# Nanobody substitutions against the RNAP delta factor

The target is the RNAP delta factor from Syntrophomonadaceae.

Target sequence: MVEKKSEADWAIQILQEKKQPLFCWDLVEEILKRMKREVNTRNMASVYTQLNLDNRLYHVKDGYWDIKIR

Starting nanobody, numbered sequentially along the chain: QVQLVESGGGLVQAGGSLRLSCAASGNLLGEYIMGWYRQTPGSQRELVATILKDDDFDAGNTNYVDSVKGRFTISGDNAKNTVYLQMSSLKPEDTAVYYCNLLQRDRGTGKWGMYWGQGTQVTVSS

Predicted structure:
């Protein structure tokens, strides 16, 4: 069975690796790079929307995001 | 360096409509994403809708949270750098402070900047 990570799955892994909140657009840009997708405004908008829909992530403050359960 | 001014909030009866506006000014770049978020006391800010601007606001590149699909429409006026949220069939659970948001990449630093308005209250009475 081939397991593919979602945008949100990548976000969780990246935040676990960094061990700190990340500015949302740094996080989204890194997600695109990990998924080998083009870093452009359209893809950034798409990934950002997906992160906002995931209950495992939350907005800490001032645009920084973290995982709810560390 | 970017200012967002929201307007159009208020009190409305269930089933009613409101149109929110958010005018962007300041150091605006060629591409940015604008959107609306909302927040109730004790909860995190949640996404409502987004719209991409690359040359003009792209009505074909919009996103909505499921709970507002078919009821809310985000649109933009390119000449005014203004986005609108047309809210229809309003429900008491739509009661919240609505915040405008703008995201753009700063060409000088290469970093993304995110800007928020002060918020406008929407109250839907039953």
């Amino acid at each position: 069975m081939v397991e593919k990570k979602s945008e949100a799955d990548w976000a969780i892994q990246i935040l676990q690796e960094k061990k700190q909140p990340l500015f949302c657009w740094d996080l989204v840009e890194e997600i695109l790079k990990r998924m080998k997708r083009e870093v452009n405004t359209r893809n950034m908008a798409s990934v950002y929307t997906q992160l906002n829909l995931d209950n495992r992530l939350y907005h800490v403050k001032d645009g920084y995001w973290d995982i709810k359960i560390r | 360096q970017v200012q967002l001014v929201e307007s159009g909030g208020g009190l409305v009866q269930a089933g009613g409509s409101l149109r929110l506006s958010c005018a962007a000014s300041g150091n605006l770049l060629g591409e940015y994403i604008m959107g609306w978020y909302r927040q109730t006391p004790g909860s995190q800010r949640e996404l409502v809708a987004t719209i991409l601007k690359d040359d003009d606001f792209d009505a074909g590149n919009t996103n909505y949270v499921d709970s507002v699909k078919g009821r809310f429409t985000i649109s933009g006026d390119n000449a005014k750098n203004t986005v609108y949220l047309q809210m229809s069939s309003l429900k008491p659970e739509d009661t919240a402070v609505y915040y405008c948001n703008l995201l753009q990449r700063d060409r000088g630093t290469g970093k993304w900047g995110m800007y928020w308005g002060q918020g406008t209250q929407v109250t839907v009475s039953s």

All structures and outcomes here were predicted by computation, and none was measured.

## CDR2 and the target helix around R42

The first trial, L52F in the binder's CDR2, scored about level with the starting design. Leucine had rested against target T41 and R42, and phenylalanine kept both contacts while also reaching A45. The extra hydrophobic surface brought no evident benefit, so L52 stayed.

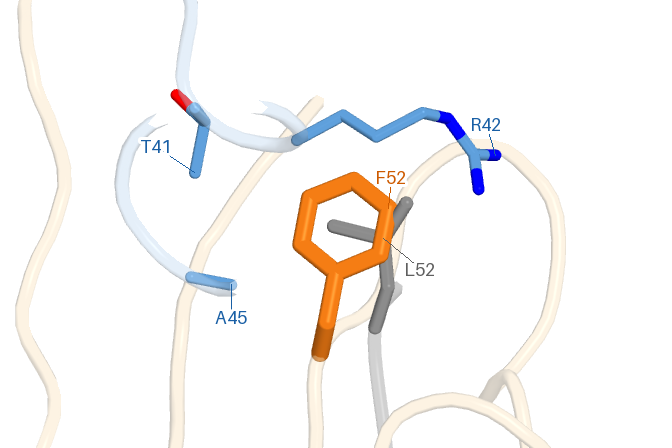
L52F beside target T41, R42 and A45, with the old side chain in gray, the new one in orange and target residues in blue. Dashes in these pictures mark polar contacts in a single prediction; the discussion ignores those that don't recur across predictions.

D54R in CDR2, paired with G113D in CDR3, ranked worse than the starting design. Binder D54 had formed a salt bridge with target R42, while G113 only grazed target F23. The variant could not be placed reliably on the target. Repulsion between two arginines is a plausible cause, though the new aspartate may also have contributed.

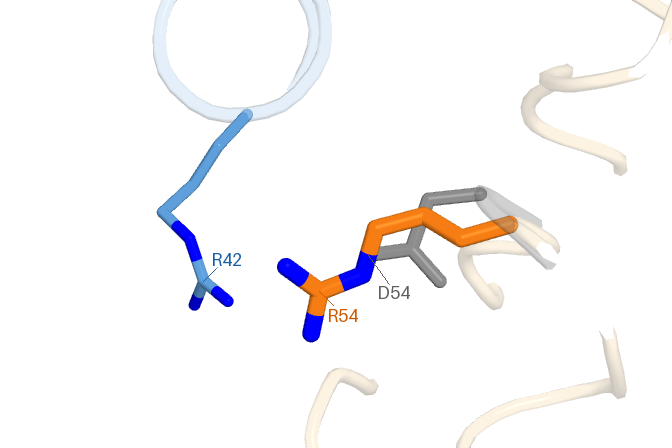
D54R shown with target R42.

Next came T50N in CDR2 with L103V in CDR3, which ranked better and became the running best. Threonine had hardly reached target T49, whereas asparagine's longer amide side chain hydrogen-bonded to it. Valine kept leucine's contact with target W25. Elsewhere, binder D54 and D58 lost their salt bridges to R42, while framework residues Q44 and N61 gained hydrogen bonds to the target's H59 backbone and R42, respectively. This trial alone could not apportion the credit.

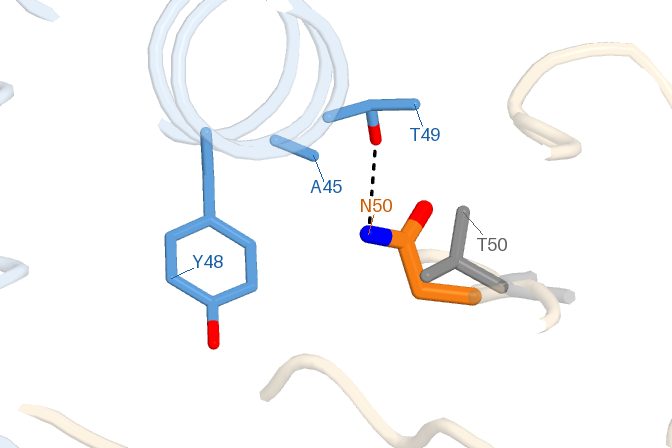
T50N among target A45, Y48 and T49.

L52Y together with V103L scored below the running best. The binder's L52 had lain against target T41 and R42, and its V103 against W25, but the variant had no dependable binding geometry. Both side chains grew, so crowding at either site was possible.

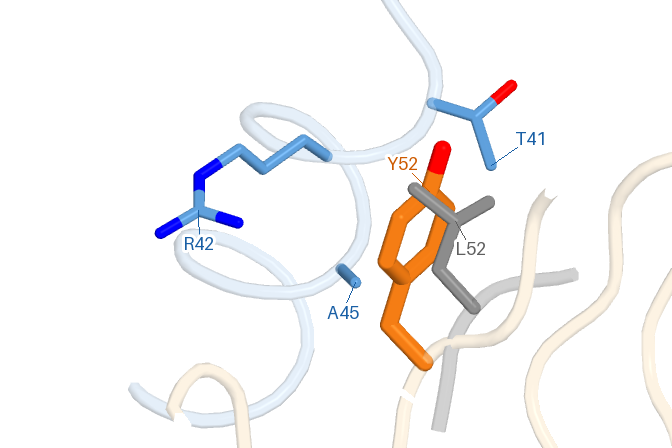
L52Y next to target T41, R42 and A45.

## The charged and polar contacts at T41, R42 and E29

The calculation favored D54E in CDR2 combined with R105K in CDR3, and the pair was carried forward. D54 had been left without a stable partner, and glutamate, one methylene longer, restored the salt bridge to target R42. Lysine preserved arginine's salt bridge to target E29, while binder E31 lost its packing against T41. The recovered charge pair is an attractive explanation, but neither substitution was tested alone.

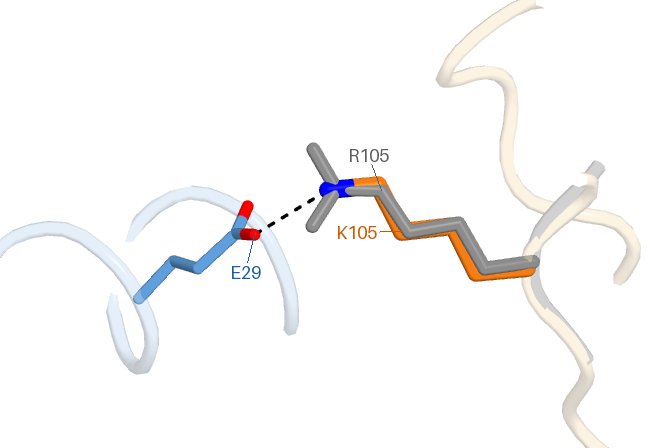
R105K opposite target E29.

E31S in CDR1 with K105I ranked far worse than the running best. Binder E31 had hydrogen-bonded to target T41, and K105 had paired with E29. No credible pose emerged for the variant. Serine may be too short for the first interaction, and isoleucine has no charge for the second.

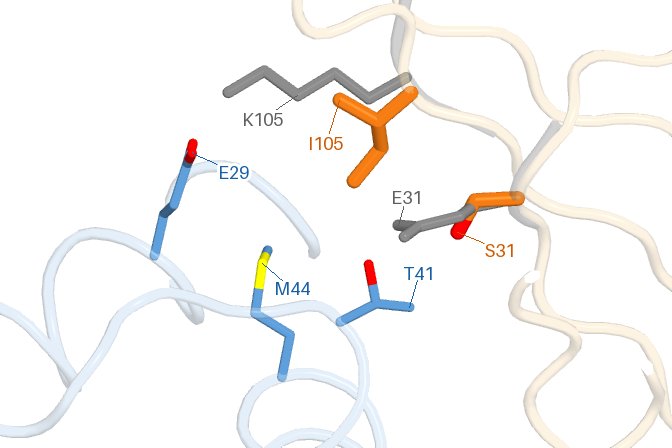
K105I and E31S laid onto the earlier design's pose, with target E29, T41 and M44.

Combining E31I with L52K was also strongly disfavored, and the model could not settle on a complex. Isoleucine could not supply E31's hydrogen bond to target T41, and lysine put a positive charge where leucine had touched target R42. Either might account for the result.

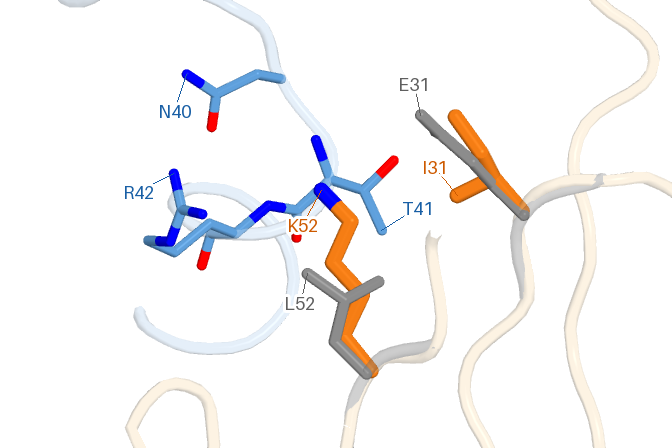
L52K and E31I laid onto the earlier design's pose, with target N40, T41 and R42.

## The contacts with T49 and W25

N50T, a return to the starting residue, scored below the running best. Asparagine's hydrogen bond to target T49 gave way to a glancing contact. Binder D58 regained its salt bridge with R42, but the hydrogen bonds from binder N61 to R42 and W112 to target D26 disappeared, as did Q44's contact with target H59. This isolated a benefit of N50, probably because its amide reaches farther than threonine's hydroxyl.

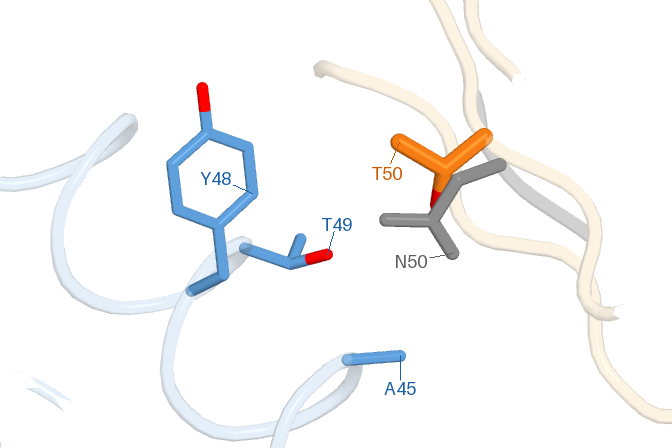
N50T alongside target A45, Y48 and T49.

The other reversion, V103L, ranked worse too. Both residues touched target W25, so the visible differences lay elsewhere. Binder I33, Y37 and Q44 lost packing against target T41, Y48 and H59, respectively, while binder N63 gained a hydrogen bond to T49 and M114 a contact with G63. The longer leucine may have shifted how the whole nanobody sat. Each half of the earlier T50N and L103V pair thus helped in this background.

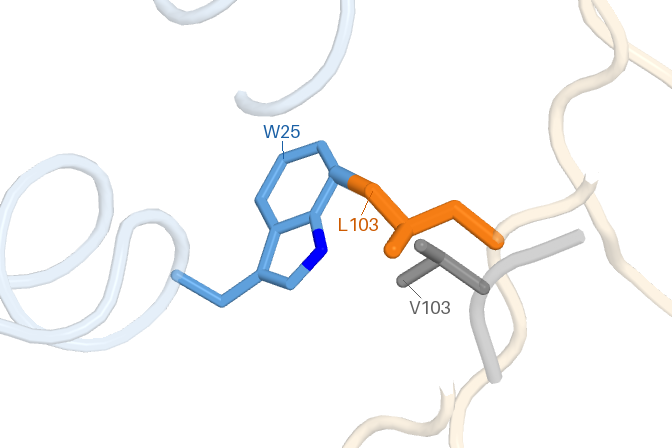
V103L against target W25.

## The patch formed by W25, T41 and A45

The calculation disfavored I33L in CDR1 together with L52F. Binder I33 had spanned target W25, T41 and A45, but leucine missed T41. Phenylalanine touched T41 and no longer R42. Binder W112's hydrogen bond to D26 also went, along with framework contacts to target Y48 and H59. L52F had been neutral alone, which casts suspicion on leucine's different branching at 33, although the background had changed since then.

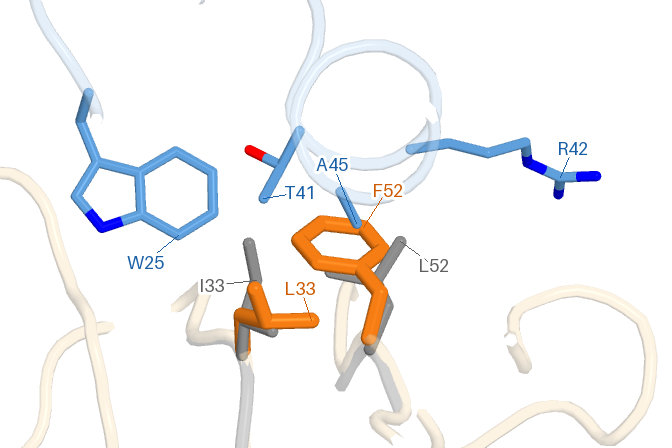
I33L and L52F with target W25, T41, R42 and A45.

I33N with W112M in CDR3 scored far below the running best. Besides I33's contacts, this disturbed a broad patch where the binder's tryptophan had covered target F23, W25 and M44 and hydrogen-bonded to D26. The variant had no trustworthy pose. Asparagine is a poor match for a nonpolar surface, and methionine lacks the indole's flat face and NH donor, so both were suspects.

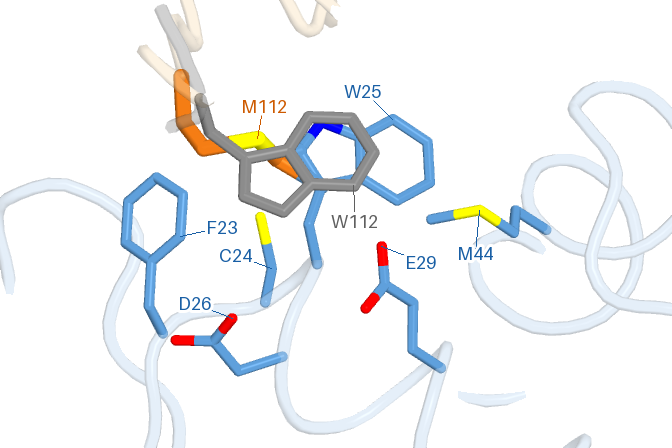
W112M near target F23, W25, D26 and M44.

On its own, I33Y ranked far worse. Where isoleucine had fitted among target W25, T41 and A45, tyrosine left the complex without a well-defined arrangement. A rigid ring with a polar tip probably suited this spot less well than a compact aliphatic group.

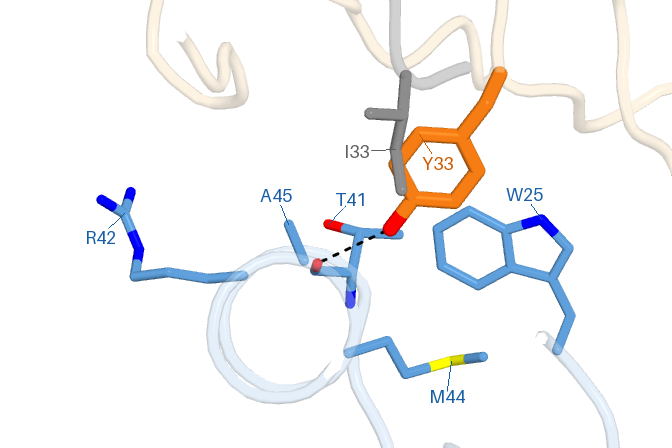
I33Y amid target W25, T41, R42, M44 and A45.

## The loops around T41

L52A ranked far better and became the running best. Despite its size, alanine still touched target T41 and R42, as leucine had. Around it, binder I33 reached target M44, and N50 and E54 gained hydrogen bonds to the backbone of A45 and T41, respectively. Binder Q44's packing against H59 and N61's hydrogen bond to R42 were lost.

The likely reading is that a methyl group let CDR2 settle closer to the target helix. That would fit the tie between leucine and phenylalanine, if both were already large enough to hold the loop away.

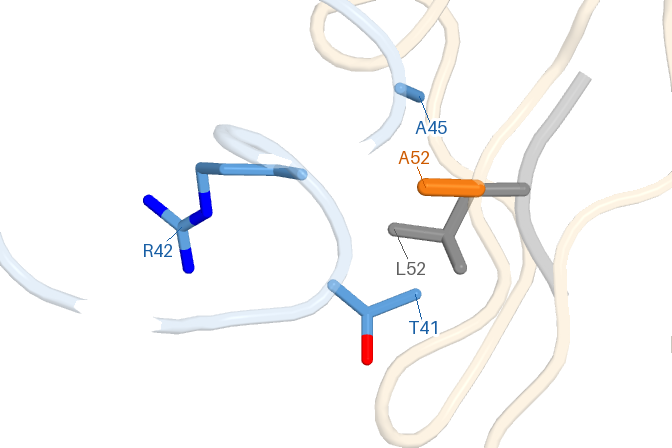
L52A beside target T41, R42 and A45.

R107P in CDR3 made little difference to the ranking and was not kept. Arginine had only brushed target T41, and proline made no lasting contact. This peripheral position apparently tolerated both the loss of charge and a stiffer backbone.

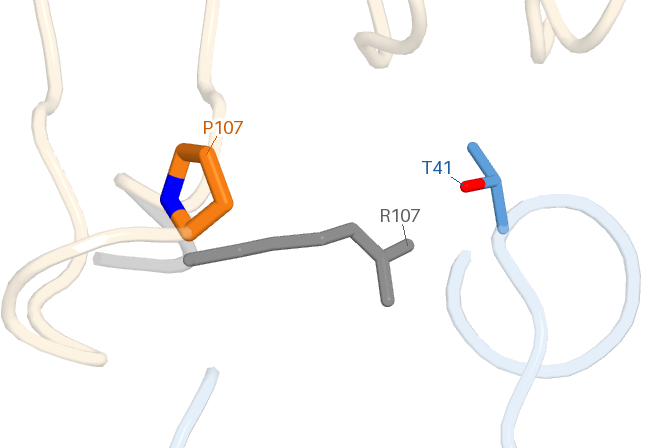
R107P shown with target T41.

I33H plus A52L was heavily disfavored relative to the running best, and no convincing complex was predicted. Histidine put a polar ring where isoleucine had touched target W25, T41, M44 and A45, while leucine restored the bulk beside T41 and R42. Undoing L52A was presumably costly, but earlier L52 designs had docked, so histidine probably added to the damage.

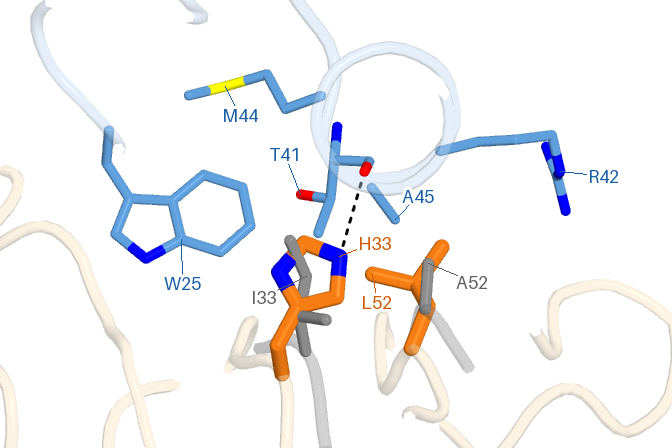
I33H and A52L with target W25, T41, R42, M44 and A45.

## The side chains facing W25 and E29

V103H scored below the running best. Histidine kept valine's contact with target W25 and even added a hydrogen bond to it. However, binder I33 lost touch with M44, Y37 lost its packing against Y48, and W112 lost its hydrogen bond to D26. As with leucine, a larger residue here seemed to unsettle other parts of the interface.

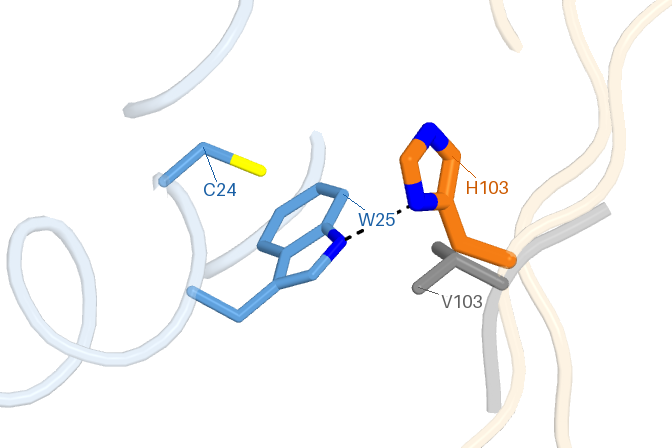
V103H next to target C24 and W25.

Pairing I33H with V103R ranked far worse. Both original side chains had been nonpolar neighbors of target W25, and with a polar ring and a long cation in their places, the nanobody found no reliable position. This agreed with earlier results at both sites without separating their effects.

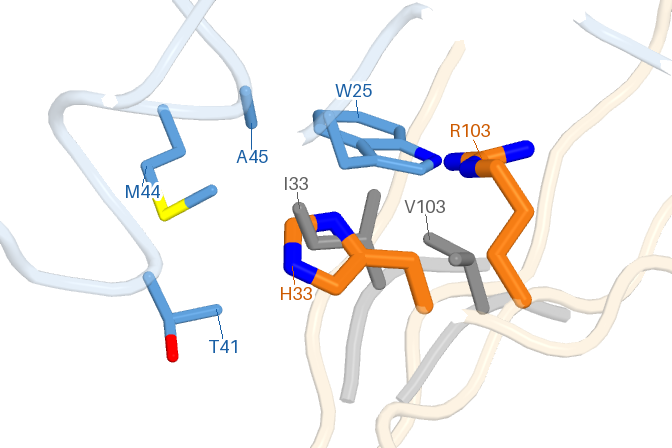
I33H and V103R among target W25, T41, M44 and A45.

The single substitution I33W fell far below the running best. Tryptophan touched the same target residues as isoleucine: W25, T41, M44 and A45. Yet binder E31 lost its hydrogen bond to T41, and E54 lost both its packing against T41 and its bond to that residue's backbone. The indole may have wedged the neighboring loops away from the helix.

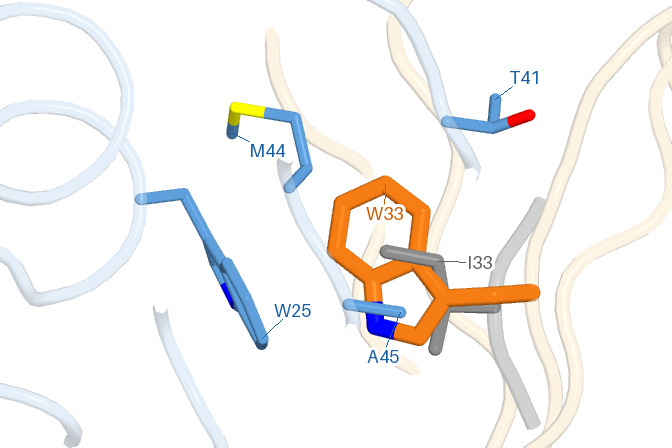
I33W against target W25, T41, M44 and A45.

K53R in CDR2 with K105R ranked about the same as the running best, and neither was adopted. Lysine and arginine at binder position 53 both merely skimmed target T41, and at 105 both formed the salt bridge with E29. Positive charge seemed to matter more at 105 than which residue supplied it.

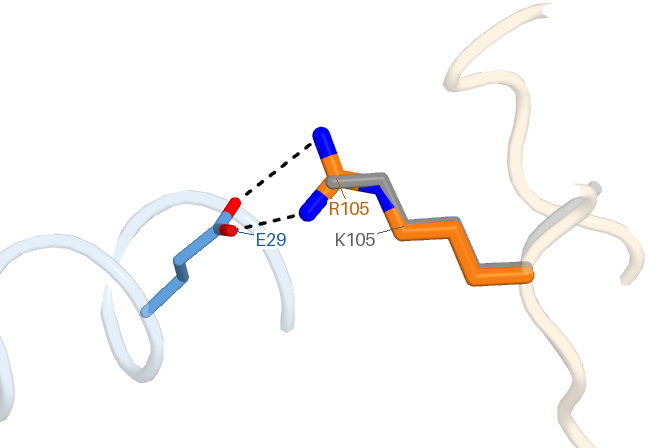
K105R opposite target E29.

## The overall interface

The best design carried T50N, L52A, D54E, L103V and R105K. It ranked far better than the start, with a confidently predicted interface.

Final sequence: QVQLVESGGGLVQAGGSLRLSCAASGNLLGEYIMGWYRQTPGSQRELVANIAKEDDFDAGNTNYVDSVKGRFTISGDNAKNTVYLQMSSLKPEDTAVYYCNLVQKDRGTGKWGMYWGQGTQVTVSS

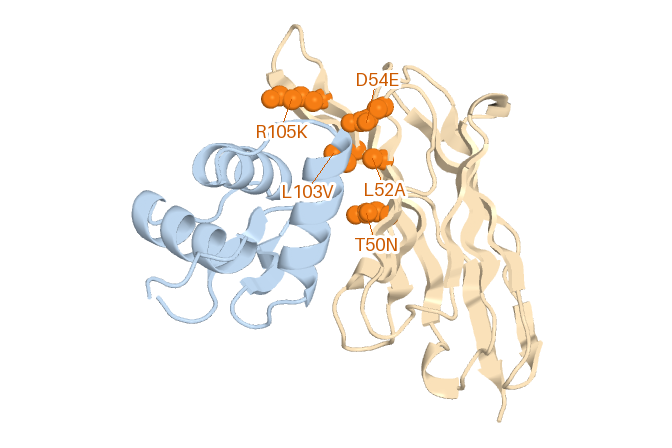
The whole final complex, with the target in pale blue, the binder in pale orange and side chains that differ from the start as orange spheres.

The predictions favored compact side chains where the binder met target W25 and the helix carrying T41. That meant alanine at binder position 52, valine at 103 against W25, and isoleucine at 33 across W25, T41, M44 and A45.

Around these, they favored polar groups with enough reach: binder N50 for target T49 and the A45 backbone, glutamate at 54 for R42, and lysine or arginine at 105 for E29. Binder E31 hydrogen-bonded to T41, and W112 covered F23, W25 and M44 while bonding to D26. Both look worth keeping, although they were only changed alongside other residues. Framework Y37, Q44 and L47 extended the interface to target Y48, H59 and N52, but were never varied.

The clearest things to avoid were aromatic rings at binder position 33 and extra bulk at 52 or 103. Positive charge facing target R42 and an uncharged residue facing E29 were also suspect, on the weaker evidence of paired substitutions. An added local contact was a poor guide by itself, since the calculation tended to favor side chains that left their neighbors room to reach the target.